The fructose-specific IIABC component of a Bacillota phosphotransferase system, represented here by what may be a single domain, poses a problem of mixed chemistry. Its helices, strands and loops present greasy side chains beside charges and backbone polar groups, and a binder must cover the former without leaving the latter unpaired.

Target sequence: MDIINDKLIKLNLKVNTQLEAIEELTKLLYNTNRITSEDVFIKGVLDREKAITTGFGNGIAIPHCKSECVLNPSIAIGKSINPLEWNALDDKPVNFIILLAVPKKDSGTMHLRLLSRLSEKLMDDEFRTALKNANTSNEILVLLNNINILNKH

Starting design, a helical minibinder of 93 residues: DEEKLEEKVDQFALLLNVIVALADDEDDEEVEEIVEELEEVFVKRFNLSPEEEEFLKSLVKRFLRQVRRGKDVNRKALVKEFVKEFRKFLEKQ

Computed backbone of the complex, before any changes:
Amino acid sequence: MDIINDKLIKLNLKVNTQLEAIEELTKLLYNTNRITSEDVFIKGVLDREKAITTGFGNGIAIPHCKSECVLNPSIAIGKSINPLEWNALDDKPVNFIILLAVPKKDSGTMHLRLLSRLSEKLMDDEFRTALKNANTSNEILVLLNNINILNKH
Amino acid sequence: DEEKLEEKVDQFALLLNVIVALADDEDDEEVEEIVEELEEVFVKRFNLSPEEEEFLKSLVKRFLRQVRRGKDVNRKALVKEFVKEFRKFLEKQ
Repeated sequence: MDIINDKLIKLNLKVNTQLEAIEELTKLLYNTNRITSEDVFIKGVLDREKAITTGFGNGIAIPHCKSECVLNPSIAIGKSINPLEWNALDDKPVNFIILLAVPKKDSGTMHLRLLSRLSEKLMDDEFRTALKNANTSNEILVLLNNINILNKH
Repeated sequence: DEEKLEEKVDQFALLLNVIVALADDEDDEEVEEIVEELEEVFVKRFNLSPEEEEFLKSLVKRFLRQVRRGKDVNRKALVKEFVKEFRKFLEKQ
């Protein structure tokens, strides 16, 4: 099972809040059978957010949750038409969201490796710009295949 | 040079935020290994001198320790404090 596909990407989110963005992306995970419960997953993401914002800067957030309701490691990606308040570390709004879903059972340190590899690439200005400027799901998939193929294996 | 300093500071802030996200996991050894990998990426990206690299690693080690012991609502402020310390070091170079 792939970690991301075109059904897990929505580049025209019409949302106004962090919660709404998380809800919309969680719906993609649920509708593709990656999680067993939207409510359980959303609560887990919000509980994680309480520790510190996942708004890492430059308009990008990486909300994530390791949960028993996650069946397979998955990434859902959204680009919001509206800037969203995320209490980000650089005090700027977020419009690009990378939601990570990681199984709790038998996943080991998978979430750490996924987050690490994403963060490594996000330090690259050209990658960040290409990601934020993508207009199609295929552009996102191509950019992430350089990472996701390696991360899957 | 001031643009490069600001970029280093901004990316250091990103590094620390990622470390906070990692620090909630109970696998301390794996977290430390990943933190070292991220440090190496940072060092190579900005071509840090040996002195800069040593300071970065010392600062990150101290940060990770504090995040794991003093937690919750103060973590954003802690990140900002360590970013200021890194900026101050870079300004002396």

All structures and binding outcomes here are computed, not measured. Each variant is built from and compared with the reference, the best design so far. Substituted residues belong to the binder, and the partners they touch belong to the target.

Problem 1. Asp24 grazes target Arg48 and Ala51, Glu33 grazes Arg113, and Glu37 forms a salt bridge with Arg113. What do D24L, E33S and E37N do?

Solution. The variant scores level with the reference, which stays. Leu24 rests against Arg48 and Ala51, while Ser33 and Asn37 leave Arg113. Added packing may offset the lost bridge.

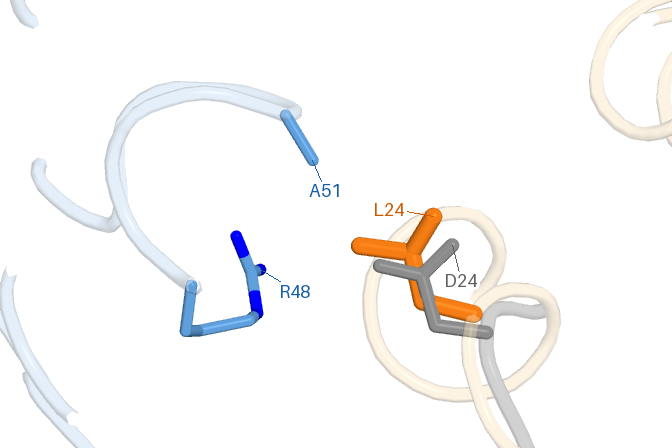
D24L beside target Arg48 and Ala51, with the old side chain gray, the new one orange and target residues blue. Here and below, any dashes link polar atoms that lie close in one sampled model; the text follows the consensus of the predictions, so the two can differ.

Problem 2. On the first helix, Leu14 touches target Phe56 and Leu122, and Ala21 just reaches Arg48, His64 and Leu115. How do L14M and A21W fare?

Solution. The variant is a better predicted binder and becomes the reference. Met14 touches Phe56 and Met123. Trp21 lies against Thr54, Phe56, Ile62, His64 and Leu115 and hydrogen-bonds to the Thr53 backbone. Its indole probably fills space that alanine leaves empty, though Met14 may share the credit.

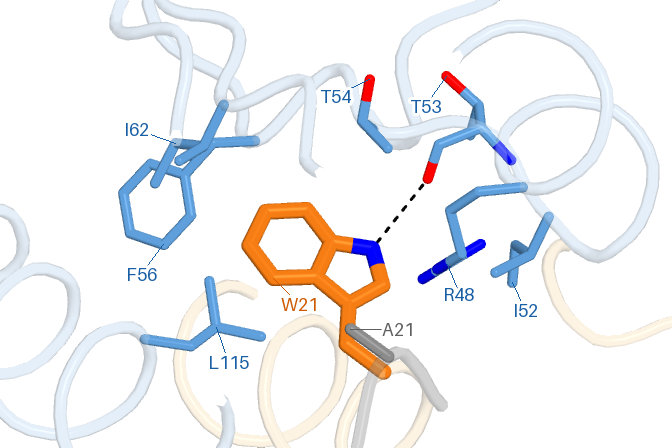
A21W among target Thr53, Thr54, Phe56, Ile62 and Leu115.

Problem 3. Val20 touches target Ile52, Asp25 hydrogen-bonds to His111 and touches Leu112, and Arg45 meets Asp124. What follows from V20R, D25E and R45Y?

Solution. The variant underperforms in silico and is dropped. All three positions keep their partners, so the contacts leave the result largely unexplained.

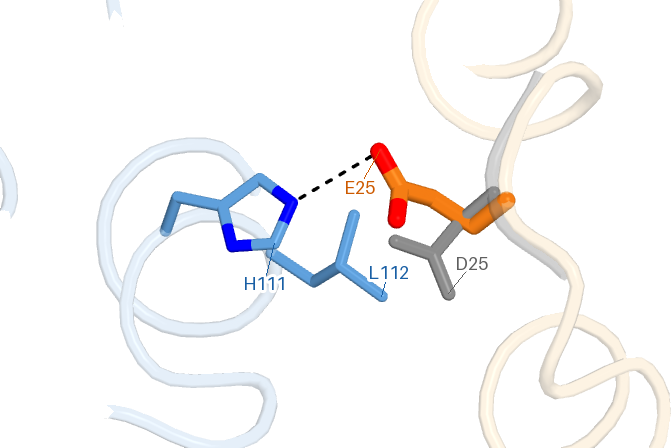
D25E beside target His111 and Leu112.

Problem 4. Val18 sits against target Phe56 and Ser119, while Glu30 engages Thr109 and Leu112 and pairs with Arg113. What about V18F with E30Q?

Solution. The pair is predicted to destabilize the complex and is discarded. Phe18 gains no partners for its bulk, and Gln30 only brushes Leu112. Crowding or the lost polar contacts could be responsible.

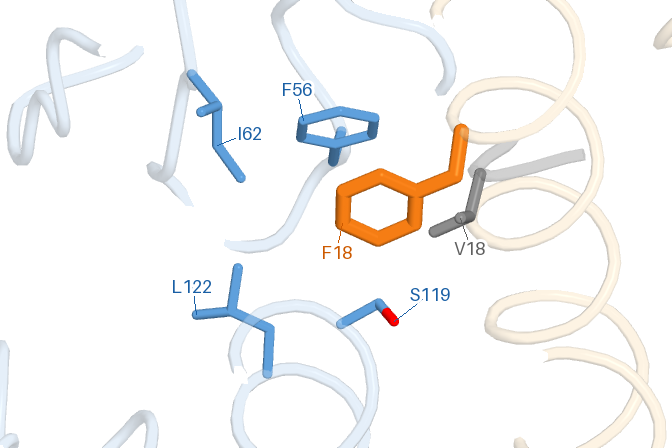
V18F among target Phe56, Ile62, Ser119 and Leu122.

Problem 5. Val18 again touches target Phe56 and Ser119. What does V18T do alone?

Solution. It is predicted to stabilize the complex and joins the reference. Thr18 gives up Phe56 but hydrogen-bonds to Ser119. Threonine is about valine's size, so the gain likely comes from matching one hydroxyl with another.

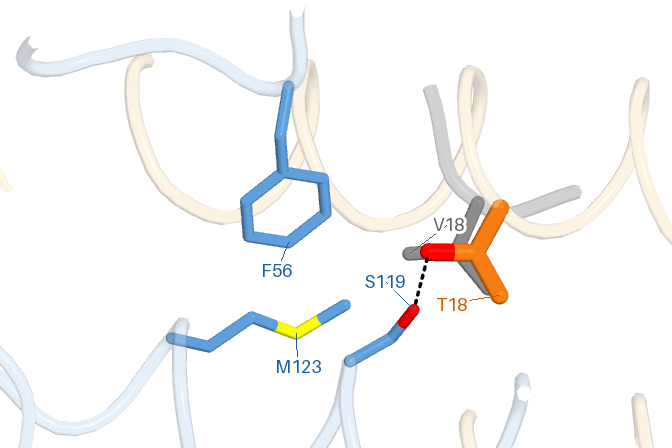
V18T near target Phe56, Ser119 and Met123.

Problem 6. On the fourth helix, Lys76 hydrogen-bonds to target Asn87 and the Ala88 backbone, touches Leu89 and pairs with Asp91. What is the effect of K76L?

Solution. It is expected to hurt, so lysine stays. Leu76 retains only Leu89, which suggests that this target loop rewards a positive, hydrogen-bonding tip.

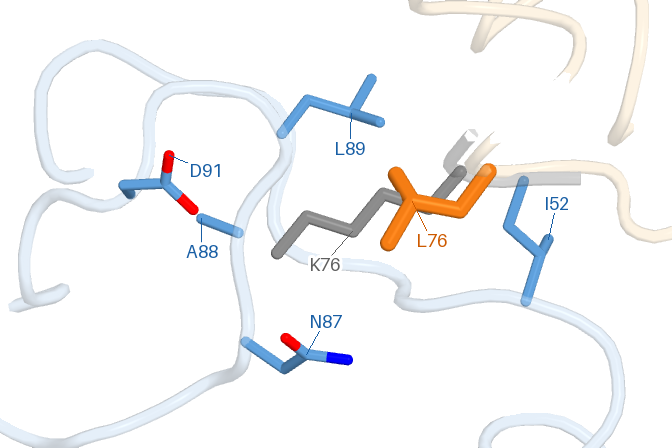
K76L near target Asn87, Ala88, Leu89 and Asp91.

Problem 7. Glu7 lies near the like charge of target Asp125, Leu22 touches Leu112, and Asp25 bonds to His111. How do E7D, L22F and D25S compare?

Solution. The variant scores below the reference and is set aside. Asp7 avoids Asp125 and Phe22 adds Leu115 and Ser116, but Ser25 loses the His111 bond. That loss, or the ring's bulk, may outweigh the gains.

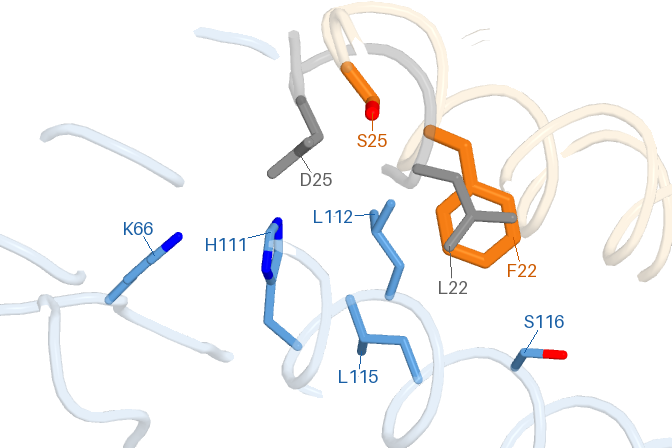
L22F and D25S near target His111, Leu112, Leu115 and Ser116.

Problem 8. Asn17 skims target Ile52, Phe56, Leu89 and nearby residues, Val41 touches Glu120, and Lys76 holds the loop from Asn87 to Asp91. What do N17L, V41A and K76R bring?

Solution. The variant outperforms in silico, and all three substitutions carry forward. Leu17 settles against Ile52, Phe56 and Leu89, and Ala41 still meets Glu120. Arg76 bonds to the Asn87 and Ala88 backbone and keeps the Asp91 bridge. Leucine plausibly suits its oily neighbors better than an amide, but its share is not isolated.

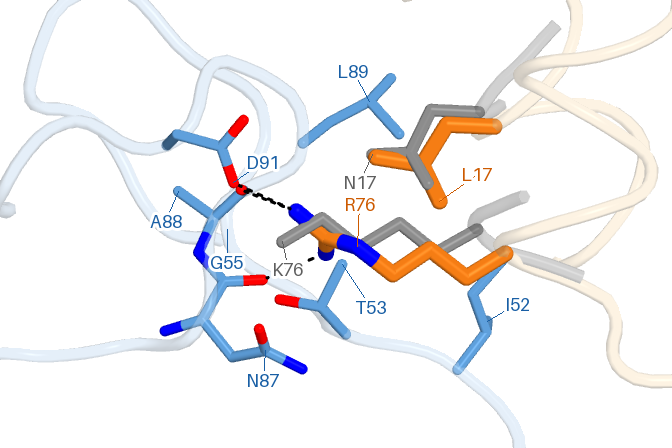
K76R and N17L near target Ile52, Asn87, Ala88, Leu89 and Asp91.

Problem 9. Leu15 grazes target Met123, Trp21 occupies the pocket by Phe56 and His64, and Val79 touches Leu89. What happens with L15M, W21I and V79I?

Solution. This is a poorer predicted binder, and the reference stands. Met15 and Ile79 keep the old contacts. Ile21 gains a backbone bond to Arg48 but loses Thr53, Thr54 and Ile62, probably underfilling the pocket.

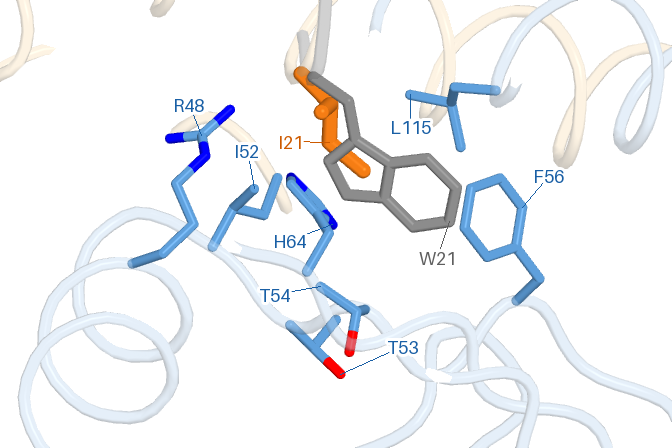
W21I among target Arg48, Thr53, Phe56, His64 and Leu115.

Problem 10. Glu30 touches target Thr109 and Leu112 and pairs with Arg113. What does the charge reversal E30K do?

Solution. The predicted outcome is about the same, and glutamate stays. Lys30 keeps Thr109 but faces the like charge of Arg113. The bridge seems dispensable, which makes V18F the likelier culprit in Problem 4.

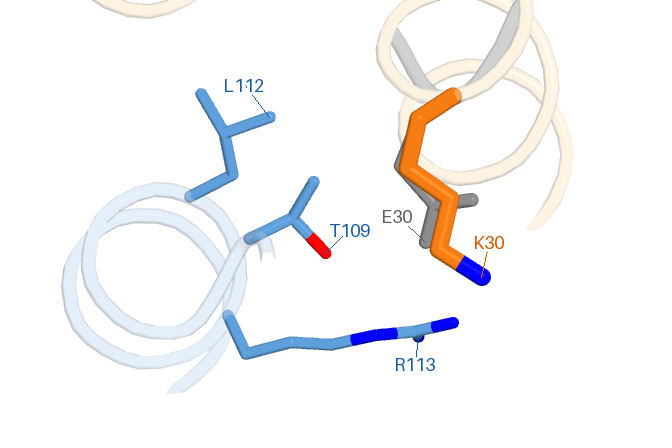
E30K near target Thr109, Leu112 and Arg113.

Problem 11. Leu15 grazes target Met123, Trp21 bonds to Thr53 within its pocket, and Arg76 grips Asn87, Ala88 and Asp91. How do L15V, W21Q and R76Y fare?

Solution. The variant scores far below the reference and is dropped. Val15 touches Met123, and Gln21 bonds to Arg48 and His64 but leaves Thr53, Thr54, Phe56 and Ile62. Tyr76 touches Thr53 and Leu89 without arginine's polar links. Weakening both sites may explain the large drop.

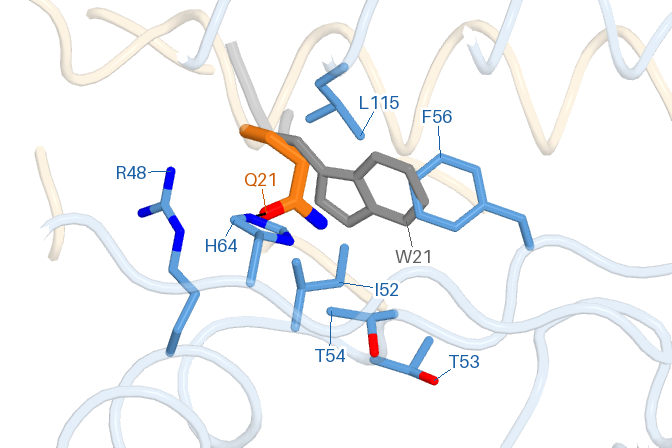
W21Q among target Arg48, Thr53, Phe56, His64 and Leu115.

Problem 12. Trp21 spans the target pocket from Thr53 to Leu115, Arg45 skims Met123 and Asp124, and Arg75 touches Ile52. What about W21I, R45N and R75K?

Solution. These are expected to hurt greatly, and none is kept. Ile21 again loses Thr53, Thr54 and Ile62, Asn45 bonds to the Met123 backbone, and Lys75 hardly reaches Ile52. The drop exceeds that in Problem 9, so the accompanying substitutions probably matter too.

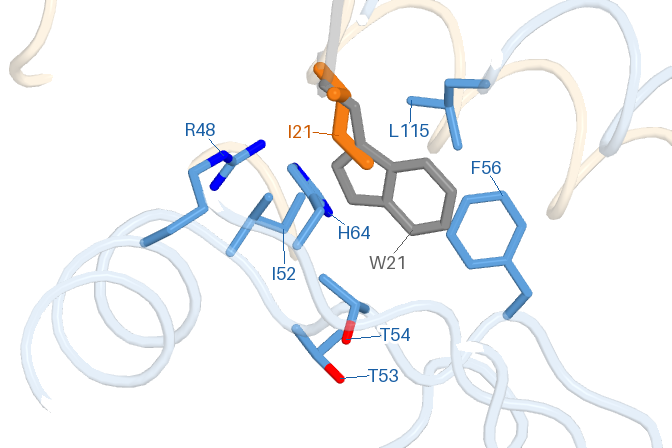
W21I among target Thr53, Thr54, Phe56, His64 and Leu115.

Problem 13. Trp21 bonds to the target's Thr53 backbone, Val31 touches Leu112, and Val79 touches Leu89. What do W21F, V31K and V79T do?

Solution. The variant is a much poorer predicted binder and is discarded. Phe21 keeps most pocket contacts and adds Ile52, but misses Ile62 and has no NH to offer Thr53. Lys31 only brushes Leu112, while Thr79 stays on Leu89. Aromaticity alone may be insufficient, though both valine replacements also bring polarity to greasy contacts.

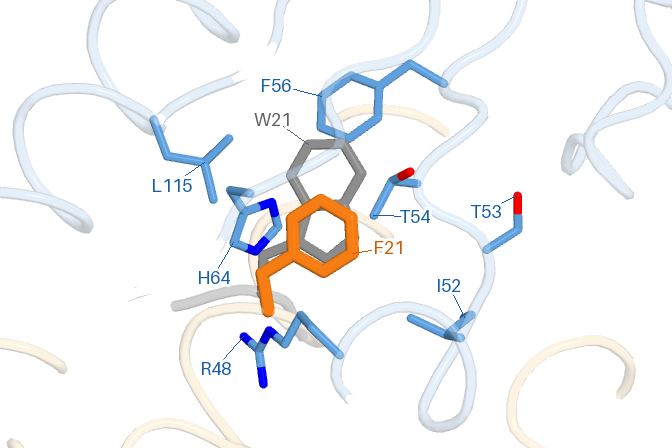
W21F among target Ile52, Thr53, Phe56, His64 and Leu115.

Problem 14. Arg75 leans on target Ile52. What does R75L change?

Solution. The variant scores about even with the reference, so arginine remains. Leu75 also touches Ile52, suggesting that hydrocarbon contact matters here more than charge.

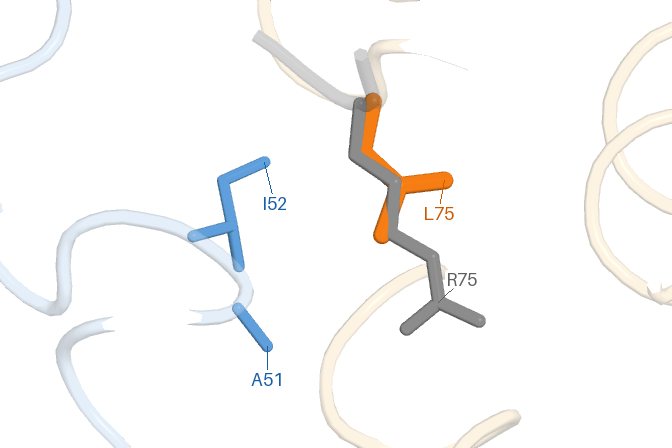
R75L beside target Ala51 and Ile52.

Problem 15. Leu17 touches target Ile52, Phe56 and Leu89, Arg75 touches Ile52, and Arg76 binds the Asp91 loop. What follows from L17H, R75K and R76E?

Solution. They are predicted to destabilize the complex severely and are dropped. His17 trades Phe56 for Thr53, Lys75 loosens from Ile52, and Glu76 touches Ile52 and Leu89 without polar links. Binder Trp21 also loses its Thr53 bond, and binder Lys80 its Asp91 bridge. An acid facing this acidic loop is a likely contributor.

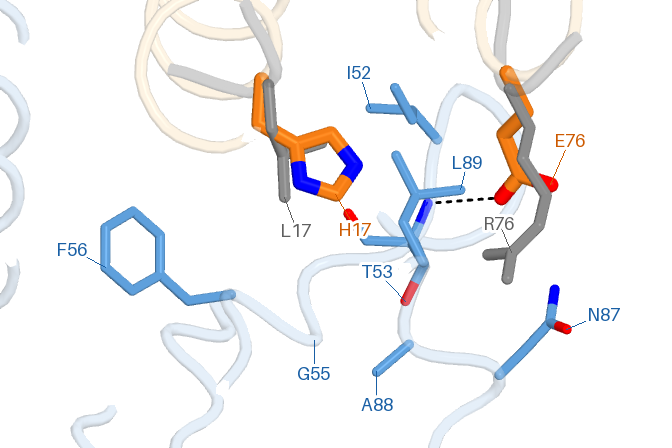
L17H and R76E near target Ile52, Thr53, Phe56, Asn87 and Leu89.

Problem 16. Gln11 bonds to the target's Met123 backbone, Met14 touches Phe56 and Met123, and Leu22 touches Leu112. How do Q11E, M14K and L22E compare?

Solution. The variant underperforms in silico and is not kept. The binder shifts: Glu22 pairs with Arg48, Lys14 moves to Leu89, and Glu11 bonds to Asn58 but nears the like charge of Asp125. Binder Thr18 loses Ser119. The new polar links apparently cannot replace the former fit.

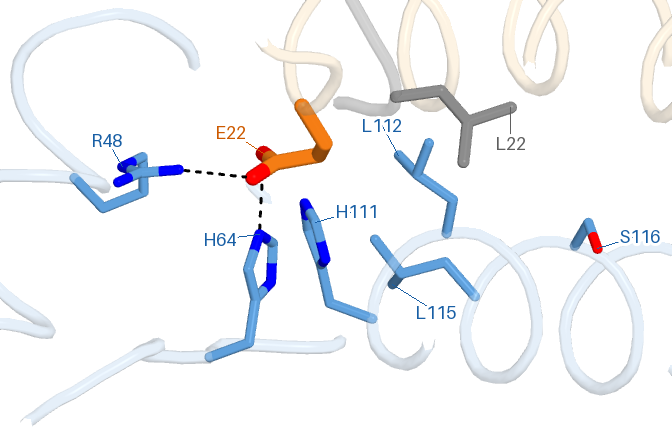
L22E among target Arg48, His64, His111 and Leu115.

Problem 17. Asp1 has no lasting target contact, Gln11 touches Met123 and bonds to its backbone, and Ala13 grazes Leu89. What do D1S, Q11L and A13Q do?

Solution. They are expected to help and enter the reference. Ser1 stays free, Leu11 rests on Met123, and Gln13 reaches Leu89. Binder Arg45 now bonds to the Met123 backbone. Better covering of two greasy residues may explain the gain, though no substitution is tested alone.

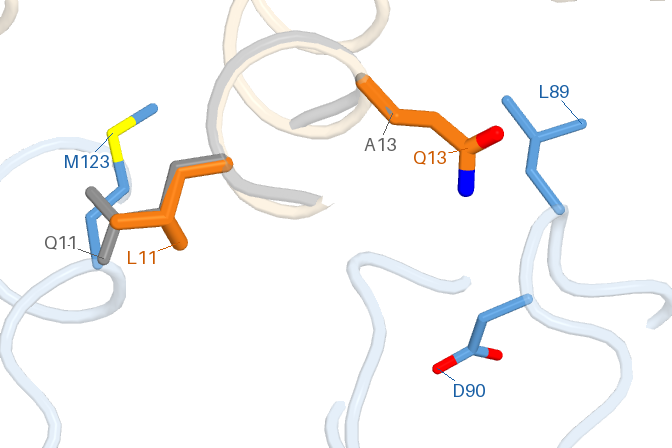
Q11L and A13Q near target Leu89, Asp90 and Met123.

This last reference is the best design overall, with a confidently modelled interface, and it scores far above the start.

Final design: SEEKLEEKVDLFQMLLLTIVWLADDEDDEEVEEIVEELEEAFVKRFNLSPEEEEFLKSLVKRFLRQVRRGKDVNRRALVKEFVKEFRKFLEKQ

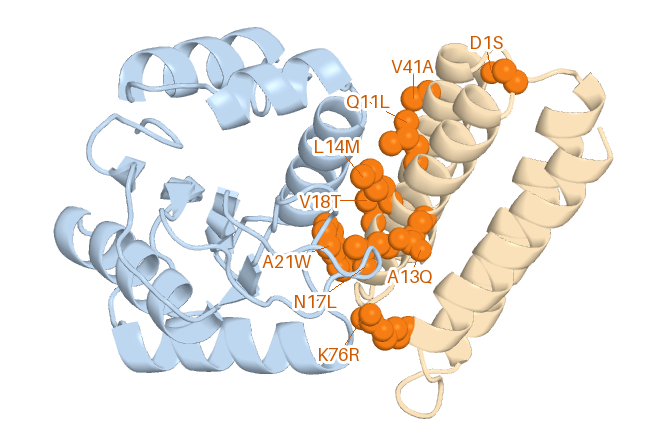
The final complex, with the target pale blue, the binder pale orange and side chains that differ from the start as orange spheres.

The predictions favor a first helix that covers the target's greasy patches: binder Leu11 on Met123, Met14 on Phe56 and Met123, Leu17 on Ile52 and Phe56, and Leu22 on Leu112. At its center they favor Trp21, which combines pocket filling with a bond to target Thr53; every variant replacing it scores lower, though each carries other substitutions.

They also favor well-placed polar groups: a small hydroxyl at binder position 18 for target Ser119, probably an acid at 25 for His111, and lysine or arginine at 76 for the Asn87 and Ala88 loop. Charge seems to matter little at binder positions 30 and 75. The predictions argue against bulk at 18, a neutral or acidic side chain at 76, and loading the first helix's hydrophobic face with charges.